The starting design was a helical minibinder of 94 residues, modelled against a bacterial protein-tyrosine-phosphatase.

Target sequence: MNRILVLCEGNICRSPMAQALFAAALPQAQVRSAGLGALVGMPADDGAIRLMQDRGIDITPHRAQQVSRALCLEADMVLVMDADQKQRLEALYPQARGRVFKLGEYTGQDIPDPYRRGDTAFRDALARIEEGVAEWLRRIRKL

Starting binder sequence: DEEIEELIEQVEAYIKQEEKILKAPSKEGDKEYELYKMEALIETMKKALKVMEEIVEKSKDEDLKEEYEDNVLGDKIRIKKEESDAEELKKEIQ

This is the structural model for those sequences.
Amino acid sequence: MNRILVLCEGNICRSPMAQALFAAALPQAQVRSAGLGALVGMPADDGAIRLMQDRGIDITPHRAQQVSRALCLEADMVLVMDADQKQRLEALYPQARGRVFKLGEYTGQDIPDPYRRGDTAFRDALARIEEGVAEWLRRIRKL
Amino acid sequence: DEEIEELIEQVEAYIKQEEKILKAPSKEGDKEYELYKMEALIETMKKALKVMEEIVEKSKDEDLKEEYEDNVLGDKIRIKKEESDAEELKKEIQ
């Protein structure tokens, strides 16, 4: 497991944080992120930047990108925030079926969108992201 | 192609404008100001969308065409979400 793609909607809140956490934990892996309706070219949301900075991770270089067929096919695993995103991605790029999973697959919790919902929403989303990342790391490292 | 390069530069300029709008300081509790920001963002994204659609129409580079087709799809999805958020806020103001 060497190439991970993390998706959310805008690619400025959830997936940049998840990308940063996976990249920090898996220095040999290629971890990318993108959005299903991305704010293309935008930096990560200030809330996401602040929360990652609190964890010693600088995500200010991040620029949002739109998901593509190439990004999906290049990845060994694609992680999404909820079932709706999984369904939409698989409809767009059916060839990615079988490698698309929810970030919260093994926690039972989807990752809600904190966009425009304030600091508490960002902290709650990050907590769920951290739990999801931890469960995936446990499984990735077992192999 | 010089025409395509100019169109790409126009898209990049609109993206910079979008960033300035998004980075503008929030005014907590000022719903009318936040609505103004949302509407400015939507308008700028629509201008960028038209230029991206022109790139798709005019480009003879299949890789570039595919890239901008993805960006057009994403931008349409994003605009709809931003419009939904703006409409929701407009109702709260009234």

The binder lay mainly across target loops. From helix 1, I15, E18, E19 and L22 gathered around target M42, while M38 in helix 2 rested against target R116. In helix 3, D70 and L73 reached target S68, Y93 and L92, and I77 and R78 met the loop around target G37. Further along that helix, E82 and D85 formed salt bridges with target R116, and E82 also hydrogen-bonded to target Y115.

All structures and binding outcomes described here were computed, and none was measured. Mutations refer to the binder, and each variant was compared with the reference, the best design up to that point.

M38W replaced the methionine lying against target R116. With this mutation, predicted affinity fell sharply. The variant could not be placed reliably on the target, possibly because a rigid indole did not fit where a flexible methionine had.

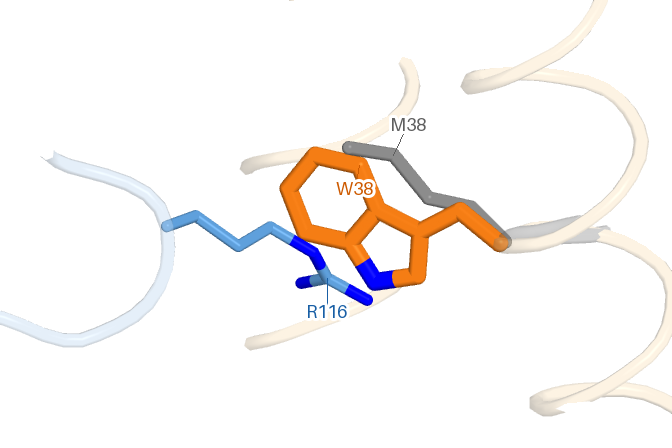
M38W laid onto the earlier pose near target R116, with the old side chain gray, the new one orange and target residues blue. Only one of the repeated predictions is pictured each time, with dashes for its possible hydrogen bonds; the text follows the consensus of the predictions, so the two can differ.

I15N changed an isoleucine that touched target G41 and M42. In a word, the predicted effect was neutral. The asparagine only grazed target V40 and M42, which suggested that the isoleucine's nonpolar contact had contributed little.

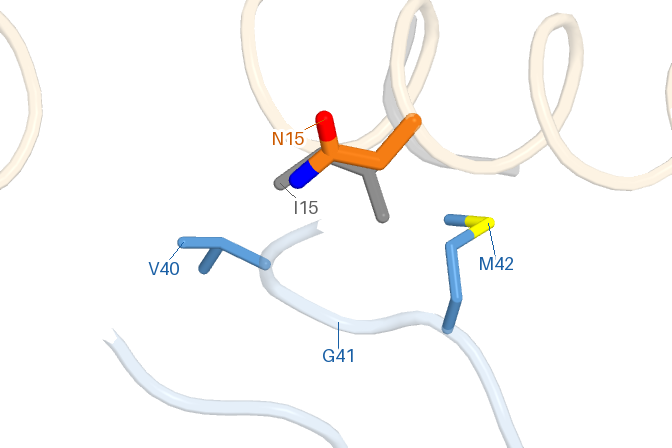
I15N with target V40, G41 and M42.

M38E+R78V altered both the methionine beside target R116 and an arginine that hydrogen-bonded to the backbone of target G37 and lay against G37 and L39. The computed result was a severe deterioration in binding. No dependable pose emerged. Valine has neither the reach nor the hydrogen-bond donors of arginine, but this variant could not apportion the loss between its mutations.

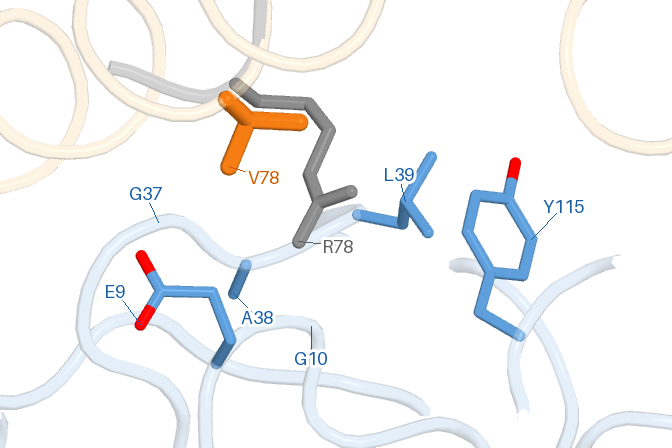
R78V laid onto the earlier pose, with target E9, G10, G37, A38, L39 and Y115.

D85W replaced an aspartate that formed a salt bridge with target R116. When the binder carried it, modelled affinity dropped. The tryptophan lay against target Y115 and R116, and binder K81 gained a salt bridge with target E9. These gains apparently did not make up for losing the charge pair with R116.

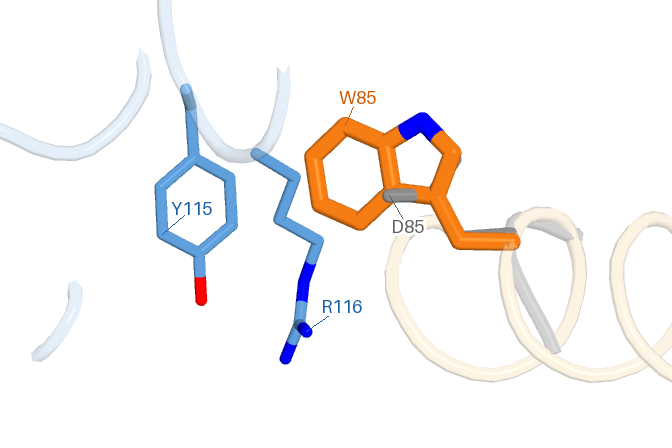
D85W with target Y115 and R116.

R78E reversed the charge of the arginine bonded to the backbone of target G37. The prediction, in short, was far worse. The binder adopted a different pose, in which the glutamate touched target S68 and hydrogen-bonded to the backbone of R69. A carboxylate cannot donate a hydrogen bond to a backbone carbonyl as arginine can, so the original pose had probably lost an anchor.

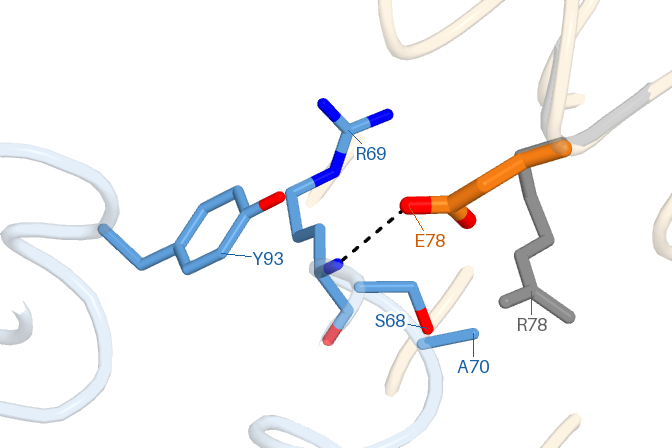
R78E with the old binder laid onto the new pose, showing target S68, R69, A70 and Y93.

E2K+R78F changed a glutamate with no persistent target contact, along with the arginine at target G37 and L39. The outcome was a steep decline in predicted binding, and the model settled on no trustworthy arrangement. Phenylalanine offers bulk without charge or hydrogen bonding. The failure was consistent with a need for arginine at position 78, although E2K was not tested separately.

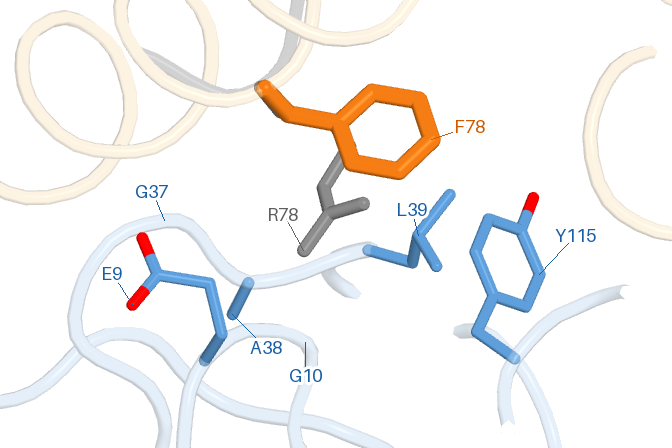
R78F laid onto the earlier pose, with target E9, G10, G37, A38, L39 and Y115.

E19K reversed the charge of a glutamate resting against target M42 and P43. With lysine here, expected affinity fell greatly, and the binder's placement became uncertain. Nearby target R63 might have disfavored a positive charge, but the glutamate had shown no salt bridge, and its contacts alone did not explain so large a loss.

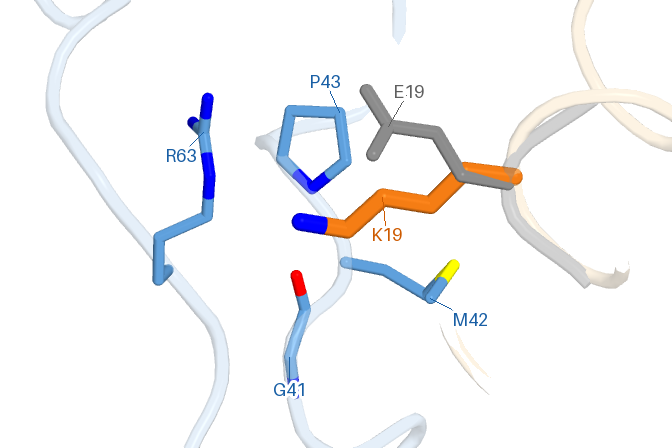
E19K laid onto the earlier pose, with target G41, M42, P43 and R63.

I77V+K81E shortened an isoleucine touching target G37 and reversed the charge of a lysine that had no stable target contact. Put briefly, the pair was predicted to be much worse. No reliable complex was obtained. Thinner packing at G37 or repulsion between the new glutamate and target E9 could have been responsible, and neither mutation was isolated.

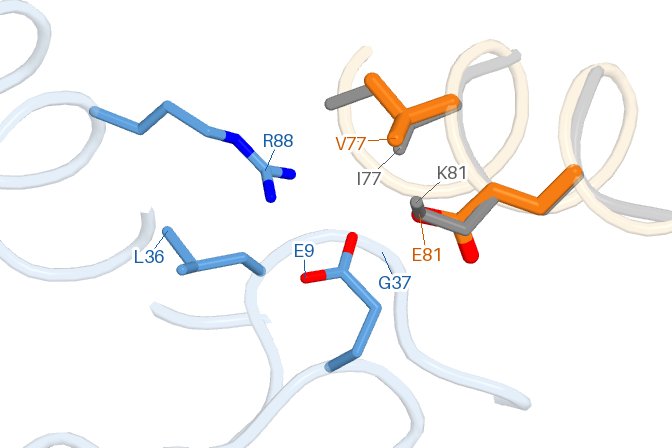
I77V+K81E laid onto the earlier pose, with target E9, L36, G37 and R88.

M45R replaced a helix 2 methionine that just brushed target L39. The upshot was a large loss of computed binding, with no well-defined pose. So light a contact did not account for this, though a charged group may have been hard to accommodate beside the leucine or between the binder's own helices.

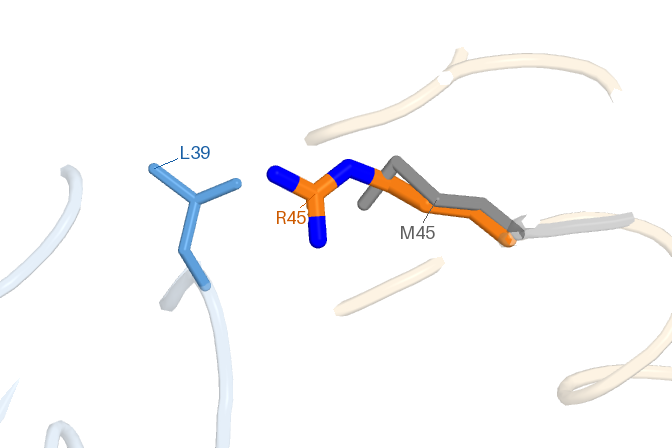
M45R laid onto the earlier pose, with target L39.

M38E, now alone, changed the methionine against target R116. In a binder carrying it, predicted affinity decreased, even though the glutamate formed a salt bridge with R116. That arginine already had acidic partners in binder E82 and D85, so another may have been worth less than the methionine's packing. The loss was smaller than with M38E+R78V, implying that R78V had added to the damage.

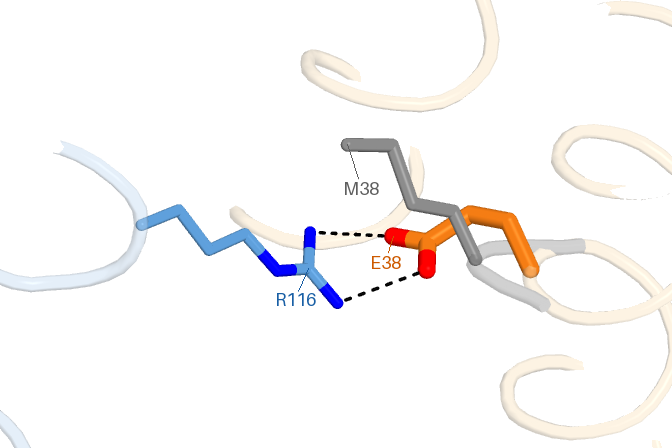
M38E with target R116.

L22D put an acid in place of a leucine contacting target M42. The one-word summary of the prediction was worse. The aspartate still touched M42 and hydrogen-bonded to target Y115, but it sat close to the like charge of target D45. Binder M45 and N71 gained contacts with target L39 and V40, respectively, while E19 lost M42 and E82 lost Y115. Repulsion and the disturbed neighboring contacts probably outweighed the gains.

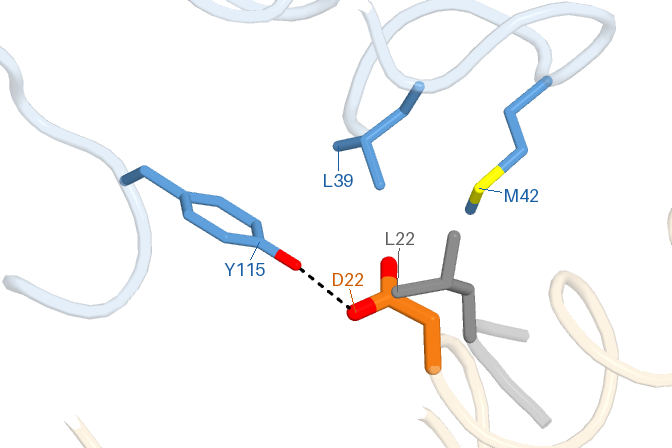
L22D with target L39, M42 and Y115.

I15Y exchanged the isoleucine at target G41 and M42 for an aromatic residue. The result was an improvement in predicted binding, and this variant became the reference. The tyrosine lay against target V40, and binder K23 gained contact with target P43. Given that asparagine had been neutral here, the benefit plausibly came from a larger side chain making fuller contact with V40.

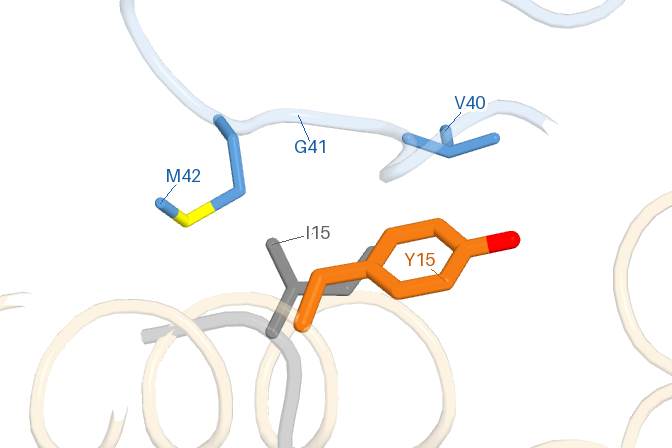
I15Y with target V40, G41 and M42.

E18A+D75Y, made with Y15 in place, changed a glutamate that now only skimmed target M42 and an aspartate without lasting target contact. With both mutations, modelled affinity rose, and the pair was carried forward as the reference. A18 sat against M42, while Y75 covered target L39 and V40 and hydrogen-bonded to the V40 backbone. Binder Y15 also gained target G41 and M42, and binder M45 gained L39. Trading acids for uncharged side chains likely suited this hydrophobic loop, although the separate contributions remained unknown.

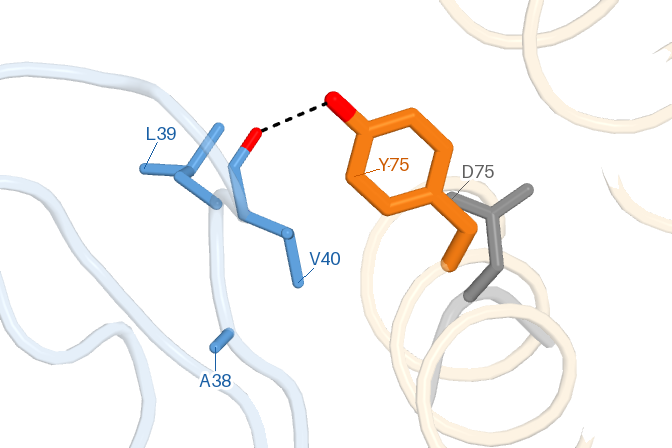
D75Y with target A38, L39 and V40.

Y75W enlarged the tyrosine that lay over target L39 and V40 and bonded to the V40 backbone. In brief, the forecast for binding was far worse. Tryptophan kept contact with both residues but lacked the hydrogen bond, and binder R78 lost contact with target A38. The site therefore seemed to depend on tyrosine's particular shape and hydroxyl group, beyond simple aromatic bulk.

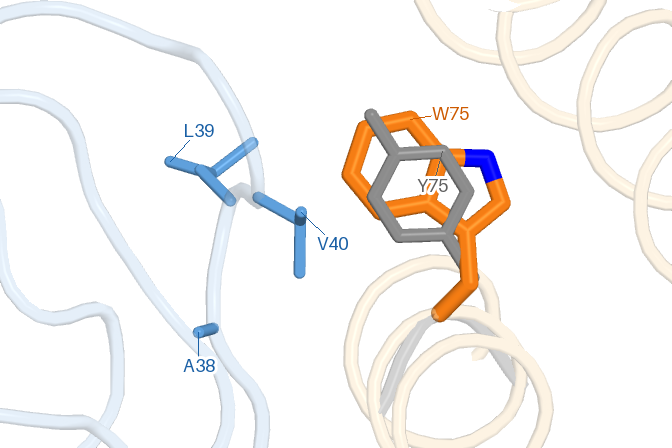
Y75W with target A38, L39 and V40.

E6N removed the charge from a helix 1 glutamate that made no consistent target contact. The finding was that predicted binding held steady, and the mutation was not retained. The asparagine likewise stayed clear of the target, which probably explained the lack of effect.

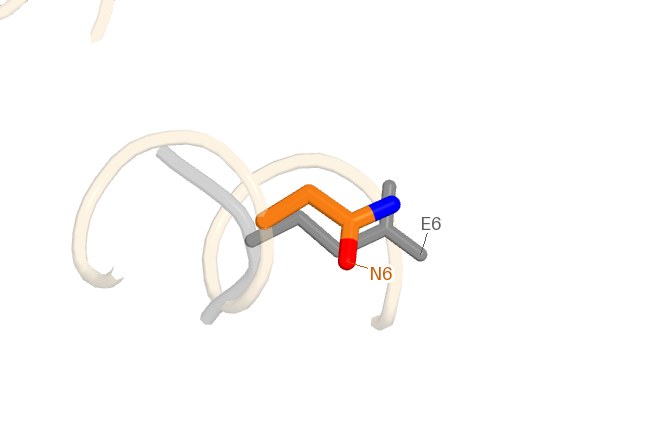
E6N, with no target residue close enough to be drawn.

N71Q lengthened an asparagine in marginal contact with target V40 and Q66. With this substitution, computed affinity fell. Glutamine touched the same residues just as lightly, but binder Y15, Y75 and R78 lost contact with target M42, L39 and A38, respectively. The extra methylene may have nudged the binder out of its close fit along the loop.

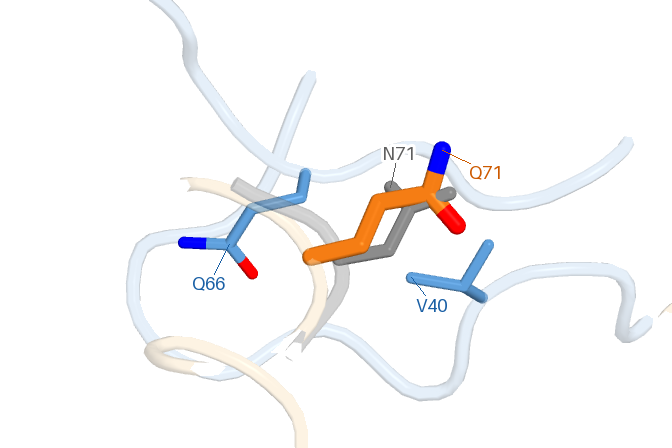
N71Q with target V40 and Q66.

The best design overall was I15Y+E18A+D75Y. It was predicted to bind far better than the starting design, with a confidently modelled interface in which binder K23 also formed a salt bridge with target D46.

Final binder sequence: DEEIEELIEQVEAYYKQAEKILKAPSKEGDKEYELYKMEALIETMKKALKVMEEIVEKSKDEDLKEEYEDNVLGYKIRIKKEESDAEELKKEIQ

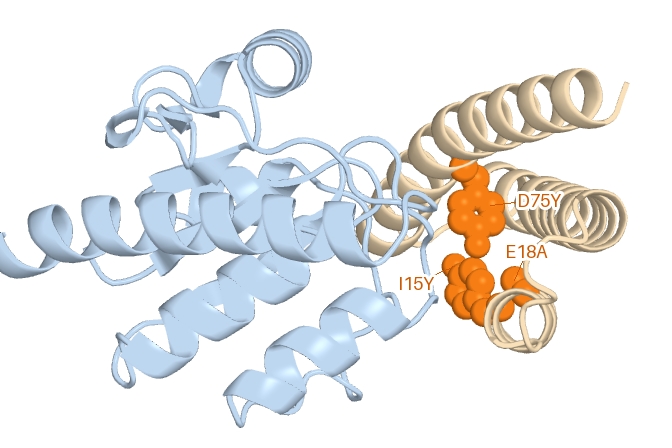
The final complex, with the target pale blue, the binder pale orange and side chains differing from the start as orange spheres.

Taken together, the predictions favored close, largely nonpolar coverage of the target loop from G37 to P43, secured by backbone hydrogen bonds. On the binder, this meant tyrosine at 15 over target V40 to M42, tyrosine at 75 against L39 and V40, and arginine at 78 bonded to G37. Leucine at 22 and methionine at 45 were preferred to the charged residues tried, and alanine at 18 was favored in combination with Y75. At target Y115 and R116, the preferred arrangement kept the acids at binder 82 and 85 with methionine at 38, although position 82 was never varied.

The predictions argued against replacing binder R78, introducing positive charge at 19 or 45, adding acids at 22 or 38, or combining I77V with K81E. They also disfavored tryptophan at 38, 75 and 85, and even a modest lengthening at 71. A new salt bridge or aromatic contact did not by itself improve predicted binding, and the favored changes extended coverage of the hydrophobic loop while preserving the polar anchors at target G37 and R116.